Researcher: The residue that stands out at this site is a phenylalanine on a target strand, with side chains from two binder helices gathered around it. The target is the IrrE N-terminal-like domain-containing protein from Listeriaceae, and the binder is an 80-residue minibinder.
Target: MLLEKLCDEFPHLEIVLEPKMNKKHKGQLIGRTVYLNKEQTSTELGCTFLEEAMHDLYTVGDISAQKTMTDRKQEQFARRRAYDYLISFDDLADCYYNGYTEYHEAAEYLDVSESFLRATIAYYKEKYGLMYDTGNYIINIEPTIEVFKADTTEYLYDYGC
Starting design: GFEELREYLERLRKEAEELIEKTGLEDSPQMKSIVRAFEYAQMYLNEDTDGMSEEEKEQRRRMISRLLELSELNIESLKQ

Co-folded model of the target and the binder:
């Protein structure tokens, strides 16, 4: 499961599933403990944990309070680090190769929430535009996932049956 | 056919060049991706089709058309 895998990658963090938590908060990092709102699916808990883990790694302060512009910018930075950590362009291309070009299909395949995938796509669109050249292929990420290879001898239609 | 797609590519190249002149966005990741997509489209158009079946030619045209359509969307996004 996503949460268990991520916990192993961040062994310095403790997790508490909080049954009574402010509904507006999905998670909160206090000290080295990540409190997760239990009213999330297993996949959503994994995504939320990763966002808090990135906050621990790259920022300071209590991001759940959102007290200042600096705190909010730090939270956004941490979320974007989580997007980079969990979903690469190679992962998106893999979705295409398996025929999962719609976001809900891709999210299920990648074991992430659809909202996390869509946030990742929005971030990549802002940073790179609708298309990105990886050096090996061009990938289009909106409105659907499509891959174009420079080497025409290996079309995905021939292999993606 | 293929000639219509060549004309489409040339129109988009001119639009991108004009946008670069107006905005100076040549070095932006979005513009670089557009220019790279034009290189892919040109490469697909330059491939010899004499040995292709009609189905293979149609598949090639659809691929090029899709790439150019997506490039046009990306250009329009940058104008905003």
């Amino acid at each position: 499961m996503l949460l268990e895998k991520l916990c192993d990658e961040f062994p310095h963090l403790e997790i508490v599933l909080e049954p009574k938590m402010n509904k507006k908060h999905k998670g909160q990092l206090i000290g080295r403990t990540v409190y997760l709102n239990k009213e999330q699916t297993s996949t959503e808990l994994g995504c939320t944990f990763l966002e808090e883990a990135m906050h621990d790694l790259y920022t300071v302060g209590d991001i759940s309070a959102q007290k200042t512009m600096t705190d909010r910018k730090q939270e956004q930075f941490a979320r974007r680090r989580a997007y980079d950590y969990l979903i690469s362009f190679d992962d998106l291309a893999d979705c295409y190769y398996n025929g999962y070009t719609e976001y809900h299909e891709a999210a299920e395949y990648l074991d992430v929430s659809e909202s996390f995938l869509r946030a990742t796509i929005a971030y990549y669109k802002e940073k790179y535009g609708l298309m990105y050249d990886t050096g090996n292929y061009i990938i289009n990420i909106e409105p659907t996932i499509e891959v174009f290879k420079a080497d025409t001898t290996e079309y995905l239609y021939d292999y993606g049956c | 056919g293929f000639e219509e797609l060549r004309e489409y590519l040339e129109r988009l190249r001119k639009e991108a060049e004009e946008l670069i002149e107006k905005t100076g966005l040549e070095d932006s990741p979005q513009m670089k991706s557009i220019v790279r997509a034009f290189e892919y489209a040109q490469m697909y158009l330059n491939e010899d089709t004499d040995g292709m079946s009609e189905e293979e030619k149609e598949q090639r045209r659809r691929m090029i058309s899709r790439l150019l359509e997506l490039s046009e969307l990306n250009i329009e996004s940058l104008k905003q």
What holds the two together around that phenylalanine, F148?

Modeller: No assay stands behind any of this; the structures and the effects on binding are all model predictions. In the starting design, binder helices 2 and 3 share the work. Y40 from helix 2 and M63, L67 and L70 from helix 3 rest against target F148, and L67 and L70 also reach target M131. Charge pairs flank this greasy centre: binder R36 with target D133, and binder R66 with target E146. Binder S33, Y44 and N74 hydrogen-bond to the target's backbone at M131, K149 and L130. Binder Q30 covers target Y128, and E47, in the loop after helix 2, hydrogen-bonds to target T152.

Researcher: Start on helix 3 of the binder, then. What does E56Q do?

Modeller: Predicted affinity falls. E56 has no steady target contact in the working design, and with Q56 the model no longer settles on a confident pose. The swap removes a negative charge, but the contacts don't explain the drop. E56 stays.

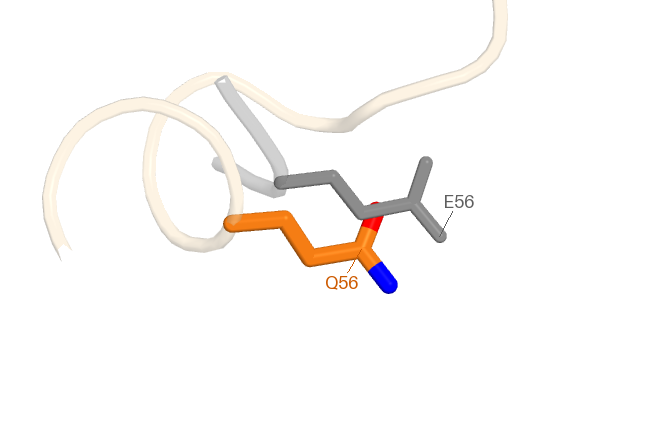
E56Q on the binder, with the old side chain in gray and the new one in orange; target residues would be blue, but none is close enough to be drawn. Only one of the repeated predictions is pictured each time, with dashes for its possible hydrogen bonds; a bond that most other predictions lack is treated as absent in the text.

Researcher: The next mutant has two swaps, Q30H on helix 2 and L67E on helix 3. How does it do?

Modeller: Predicted affinity falls sharply, and the model can't place the mutant with confidence. In the working design, Q30 lies against target Y128, while L67 sits between target M131 and F148. L67E puts a negative charge where a greasy side chain met two nonpolar ones, which probably hurts. Still, the swaps come together, so Q30H may share the blame. Both are dropped.

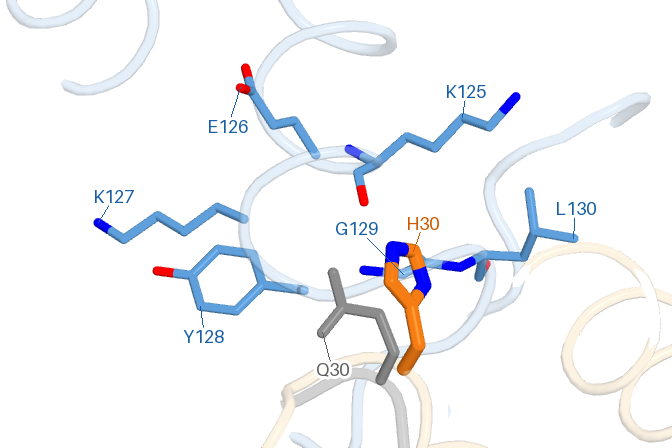
Q30H laid onto the earlier design's pose, near target K127, Y128 and G129.

Researcher: What about S33L on helix 2 together with L70I on helix 3?

Modeller: This pair also lowers predicted affinity, though less severely, and again no dependable pose comes out. S33 hydrogen-bonds to the backbone of target M131 and touches its side chain; L70 rests on target M131, N140 and F148. Leucine at 33 can't make that hydrogen bond, a likely cost. L70I keeps the side chain greasy and changes only its shape, and its own effect can't be separated out. The working design is unchanged.

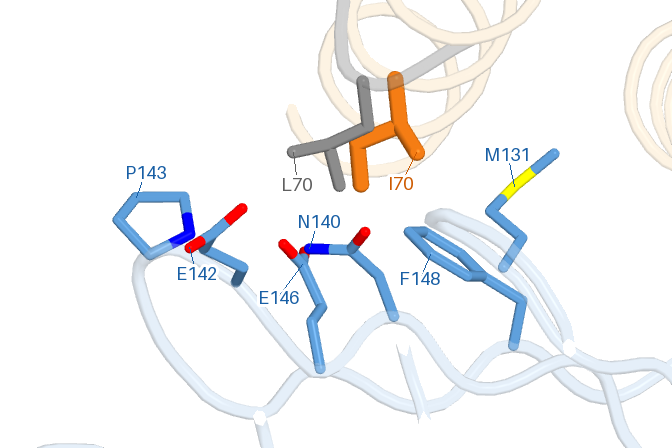
L70I on the binder, facing target M131, N140 and F148.

Researcher: Now the loop and helix 3 together: E47S and R66M?

Modeller: Predicted affinity drops a long way, and confidence in the pose goes with it. Before the swaps, E47 hydrogen-bonds to target T152, and R66 forms a salt bridge with target E146. Methionine has length but no charge, so it can't pair with E146, and that is a plausible reason for much of the loss. The shorter S47 may add to it. Neither swap is kept.

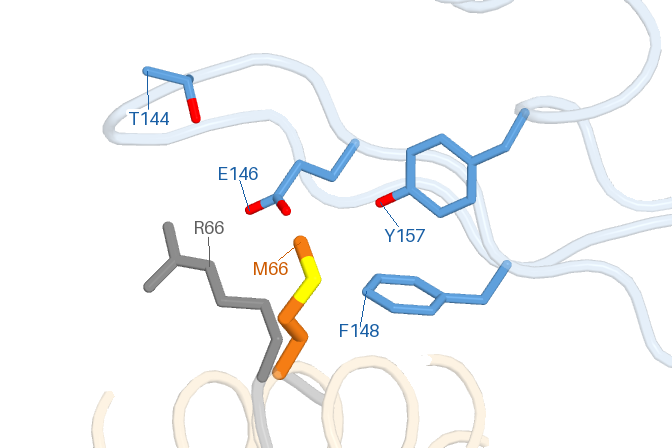
R66M laid onto the earlier design's pose, near target T144, E146 and F148.

Researcher: And the same two positions with different residues, E47A and R66T?

Modeller: Another large fall in predicted affinity, again without a trustworthy pose. T66 is polar but uncharged, so the salt bridge to target E146 is out of reach here too, and A47 can't hydrogen-bond to target T152 through its side chain. The two mutants agree, but both change 47 and 66 at once, so neither shows which position matters more. The working design still has E47 and R66.

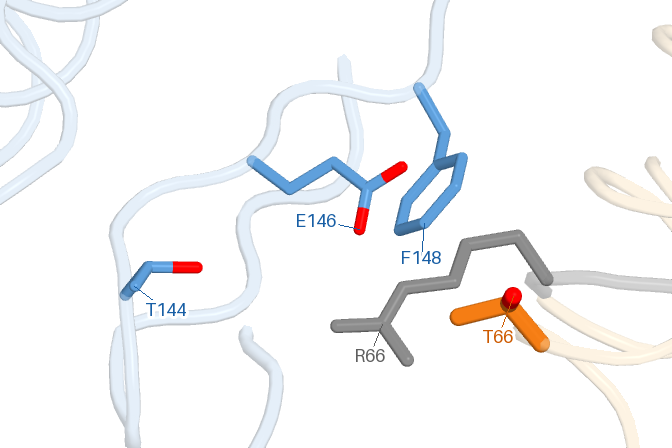
R66T on the binder, beside target T144, E146 and F148.

Researcher: Here is a single swap: S71D, on helix 3. What happens?

Modeller: Predicted affinity falls sharply, and this time one swap accounts for all of it. S71 only grazes target M131 in the working design, yet with D71 the confident pose is gone. The likely trouble is a negative charge placed next to a nonpolar methionine. S71 stays.

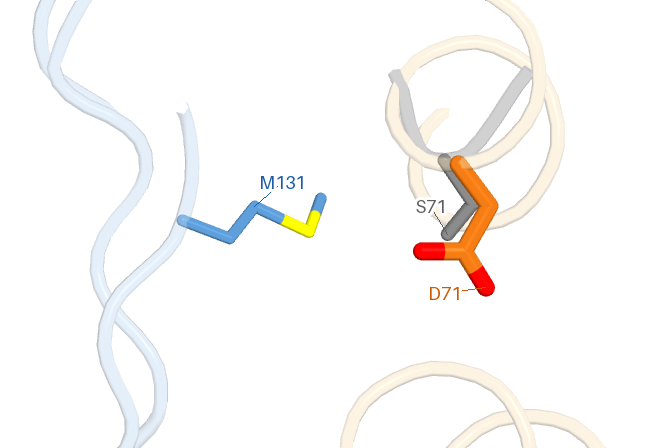
S71D laid onto the earlier design's pose, next to target M131.

Researcher: Another single swap, A37R, in the middle of helix 2?

Modeller: It costs a great deal of predicted affinity, and the model finds no pose it trusts. A37 is a small residue lightly touching target M131 and I138. Arginine is far larger and carries a charge, so it probably neither fits nor suits those nonpolar neighbours. A37 remains.

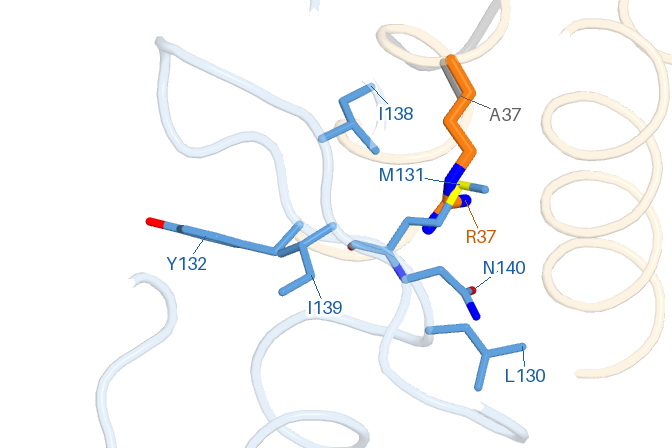
A37R laid onto the earlier design's pose, near target M131, I138 and N140.

Researcher: Next come M52F, in the loop between helices 2 and 3, and M63R on helix 3. What do they do as a pair?

Modeller: Predicted affinity rises, and both swaps are carried forward. M63 touches only target F148. R63 keeps that contact, adds target Y155, forms a salt bridge with target E146, and hydrogen-bonds to target Y96 and to the backbone of V147. A long, positive side chain suits this spot, presumably because an acid and aromatic rings lie within its reach. Position 52 has no steady target contact before or after, so the contacts point to R63, but they can't rule out a part for F52.

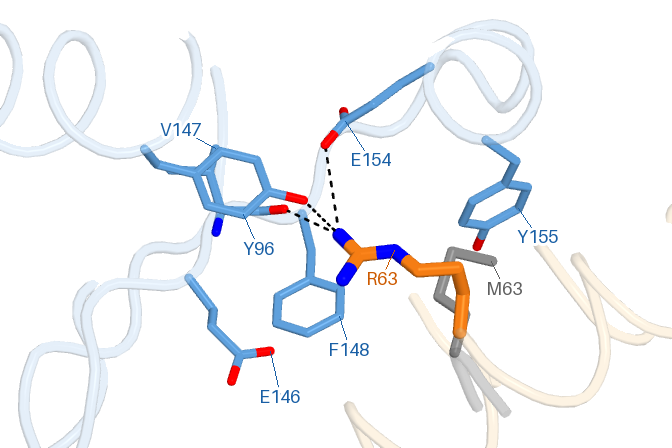
M63R on the binder, among target Y96, E146, V147, F148 and Y155.

Researcher: With those two in place, how do Q30P, near the start of helix 2, and R60W, on helix 3, fare?

Modeller: Predicted affinity rises again, and the working design takes on both. P30 touches the same target residues as Q30 did, Y128 and G129. R60 rests on target Y155 alone, while W60 covers T152 as well. Nearby, binder Y44 gains target F148 and F52 now reaches target L156, though L70 loses M131. The broad aromatic surface of W60 is a likely contributor, but no mutant tests it apart from P30.

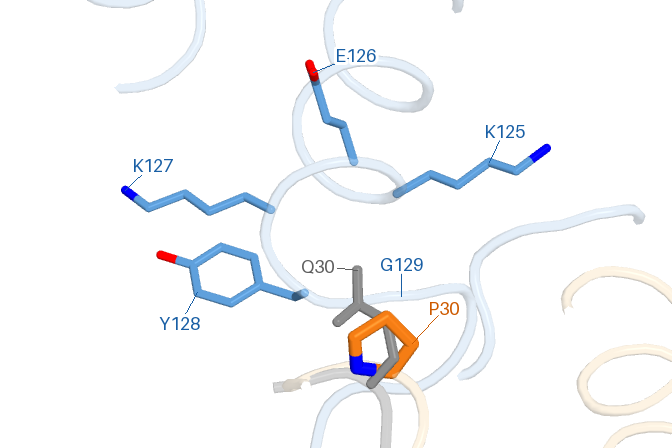
Q30P on the binder, near target K127, Y128 and G129.

Researcher: Does Q59K, also on helix 3, change anything?

Modeller: Hardly: predicted affinity holds about level. Q59 touches target Y159 and K59 touches C161 instead, so one light contact at the target's tail end replaces another. Without a gain, Q59 stays.

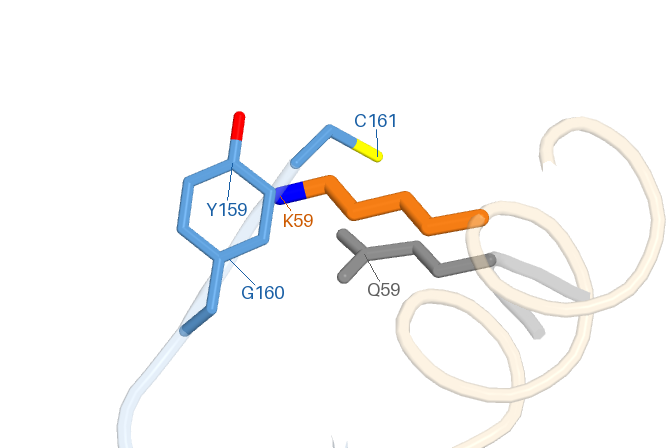
Q59K on the binder, near target Y159, G160 and C161.

Researcher: Go back to position 33 on helix 2. What does S33N give?

Modeller: Predicted affinity rises, and N33 joins the working design. S33 hydrogen-bonds to the target backbone at M131 only. N33 does so at Y128, M131 and D133, and also rests on the side chains of M131 and Y132. The longer, still polar asparagine probably reaches more of the backbone. The one contact lost is P30 with target G129. As a single swap, this gain belongs to N33.

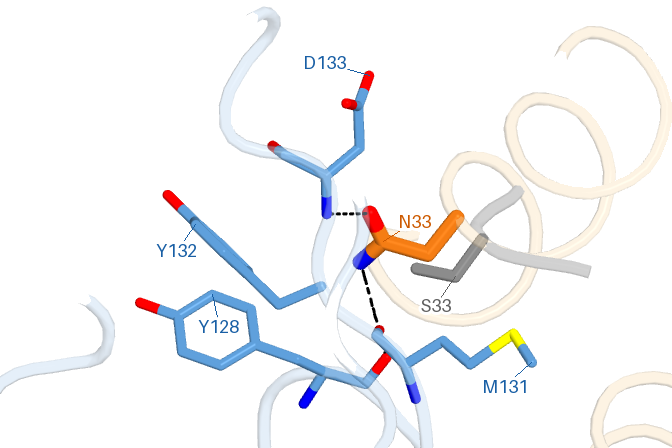
S33N on the binder, among target Y128, M131, Y132 and D133.

Researcher: Then what if N33L and R63M are made together?

Modeller: Predicted affinity falls steeply, and the confident pose disappears. L33 can't make the side-chain hydrogen bonds N33 makes to the target backbone. R63, which in the current pose lies against target F148 and Y155, gives way to an uncharged methionine. Losing the hydrogen bonds at 33 is the plainer explanation, but the mutant can't divide the loss between the two. N33 and R63 both stay.

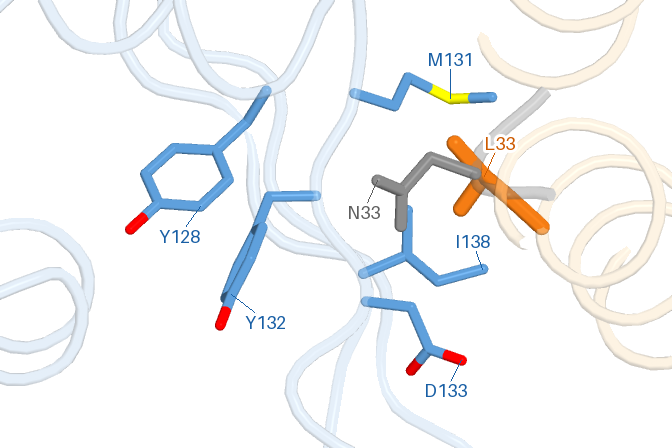
N33L on the binder, near target Y128, M131, Y132 and D133.

Researcher: How about R13Q on helix 1 with E56Q on helix 3?

Modeller: Predicted affinity is essentially unchanged. Position 13 has no steady target contact with either residue. Q56 now hydrogen-bonds to the backbone of target Y159 and touches its side chain. Elsewhere, R66 gains a hydrogen bond to target T144 and F52 gains G160, while W60 loses T152 and R63 loses Y155. These gains and losses may offset each other. Neither swap is adopted.

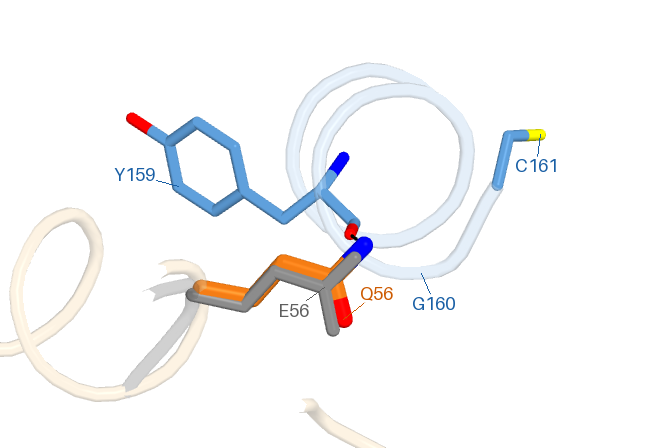
E56Q on the binder, near target Y159, G160 and C161.

Researcher: Back to the centre of the site: Y40L on helix 2, with R66A on helix 3?

Modeller: Predicted affinity drops heavily, although the binder keeps its place on the target. Y40 hydrogen-bonds to target D133 and to the backbone of Y137, and lies against D133, Y137, I138, F148, K149 and A150. L40 keeps only I138, F148 and A150. A66 still touches F148 but loses both the salt bridge and the contact with E146. Leucine has neither a hydroxyl nor a ring, and alanine has no charge, so both swaps plausibly cost something. Y40 and R66 are retained.

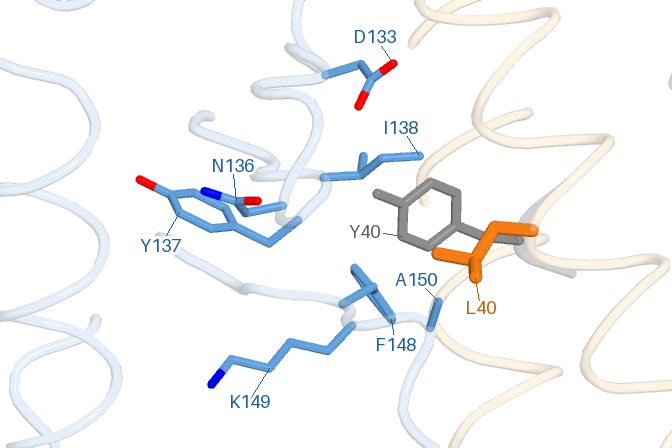
Y40L on the binder, facing target D133, Y137, I138, F148 and K149.

Researcher: Positions 33 and 63 once more, now as N33K and R63V?

Modeller: A large fall in predicted affinity, and the binder shifts to a different pose. There K33 forms a salt bridge with target E146, hydrogen-bonds to Y96 and to the backbone of V147, and touches F148. V63 touches only M131. So a charged contact with E146 isn't enough by itself; the hydrogen bonds N33 makes to the target backbone are gone, which may be part of the cost. The working design stands.

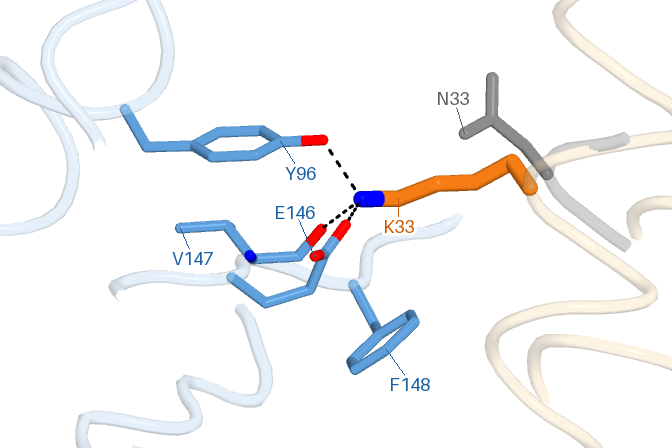
N33K with the old binder laid onto the new pose, near target Y96, E146, V147 and F148.

Researcher: What does E56Q do alone in the current working design?

Modeller: Predicted affinity barely moves. E56 has no steady contact, and Q56 picks up target Y159. In the starting design this same swap lowered the prediction, so its effect depends on the rest of the binder. One added contact at Y159 seems to be worth little, and E56 stays.

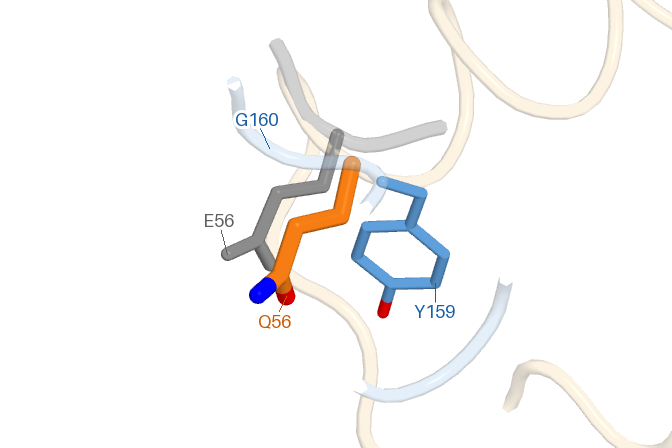
E56Q on the binder, near target Y159 and G160.

Researcher: And Q59K alone, in this same background?

Modeller: No real change in predicted affinity. Q59 has no steady contact here, and K59 rests on target Y159. That agrees with the earlier Q59K result: the position tolerates the swap but gains nothing clear from it. Q59 is kept.

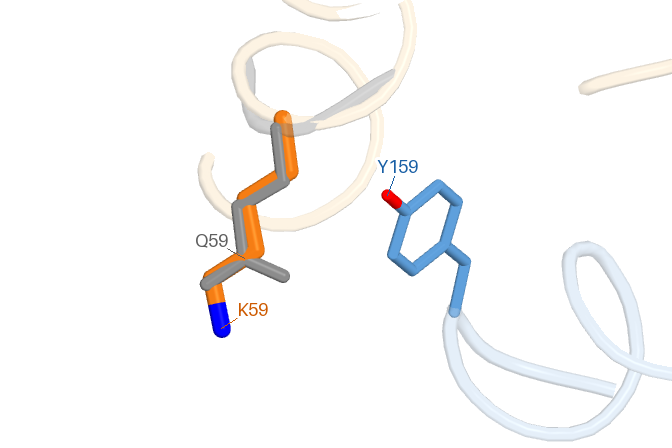
Q59K on the binder, beside target Y159.

Researcher: Do E56Q and Q59K do more as a pair?

Modeller: They leave predicted affinity about where it was. Q56 hydrogen-bonds to the backbone of target Y159 and touches its side chain, and K59 touches Y159 too. R66 gains a hydrogen bond to target T144, while R63 loses Y155. Extra contact around Y159 again brings no clear benefit, so neither swap is kept.

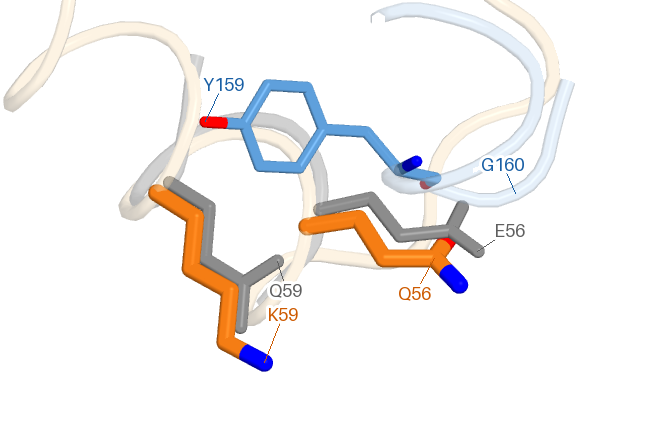
E56Q and Q59K on the binder, near target Y159 and G160.

Researcher: Which design is the best overall, then?

Modeller: The one reached with S33N. It carries Q30P, S33N, M52F, R60W and M63R, and its predicted affinity is far above that of the starting design, with a confident predicted interface.
Final design: GFEELREYLERLRKEAEELIEKTGLEDSPPMKNIVRAFEYAQMYLNEDTDGFSEEEKEQWRRRISRLLELSELNIESLKQ

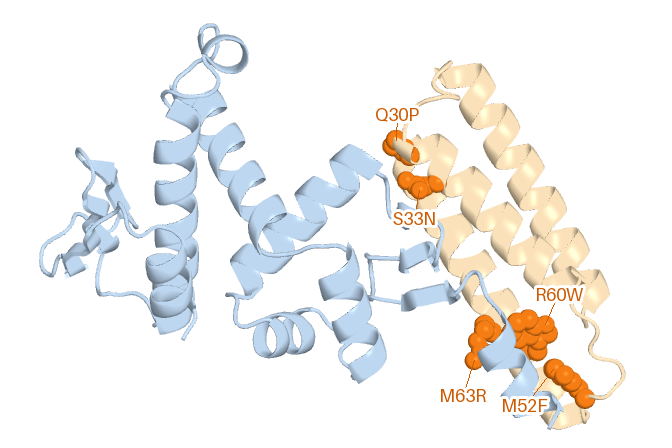
The whole final complex, target in pale blue and binder in pale orange, with the side chains that differ from the start as orange spheres.

Researcher: So what does this target want from a binder?

Modeller: The predictions favor a greasy, aromatic centre framed by well-placed polar and charged groups. On helix 2, position 33 wants a side chain that hydrogen-bonds to the target's backbone around M131. Asparagine does better than serine, while leucine and lysine appear only in mutants that lose, always beside a second swap. Position 40 favors tyrosine, which meets both D133 and the nonpolar surface around F148, though its one replacement came with R66A. Position 37 should stay small.

On helix 3, arginine at 66 suits target E146. Methionine, threonine and alanine there all accompany large predicted losses, but never alone. Arginine at 63 and tryptophan at 60 look favorable near F148 and Y155, with the same caution about paired swaps. L67 and L70 keep the centre greasy, and a negative charge is best avoided at 71 and probably at 67.

Positions 56 and 59, by target Y159, matter less: in the later backgrounds, swaps there leave the prediction level. What the predictions favor is keeping the centre nonpolar, matching D133 and E146 with positive charge, and meeting the exposed backbone with a side chain that can hydrogen-bond to it.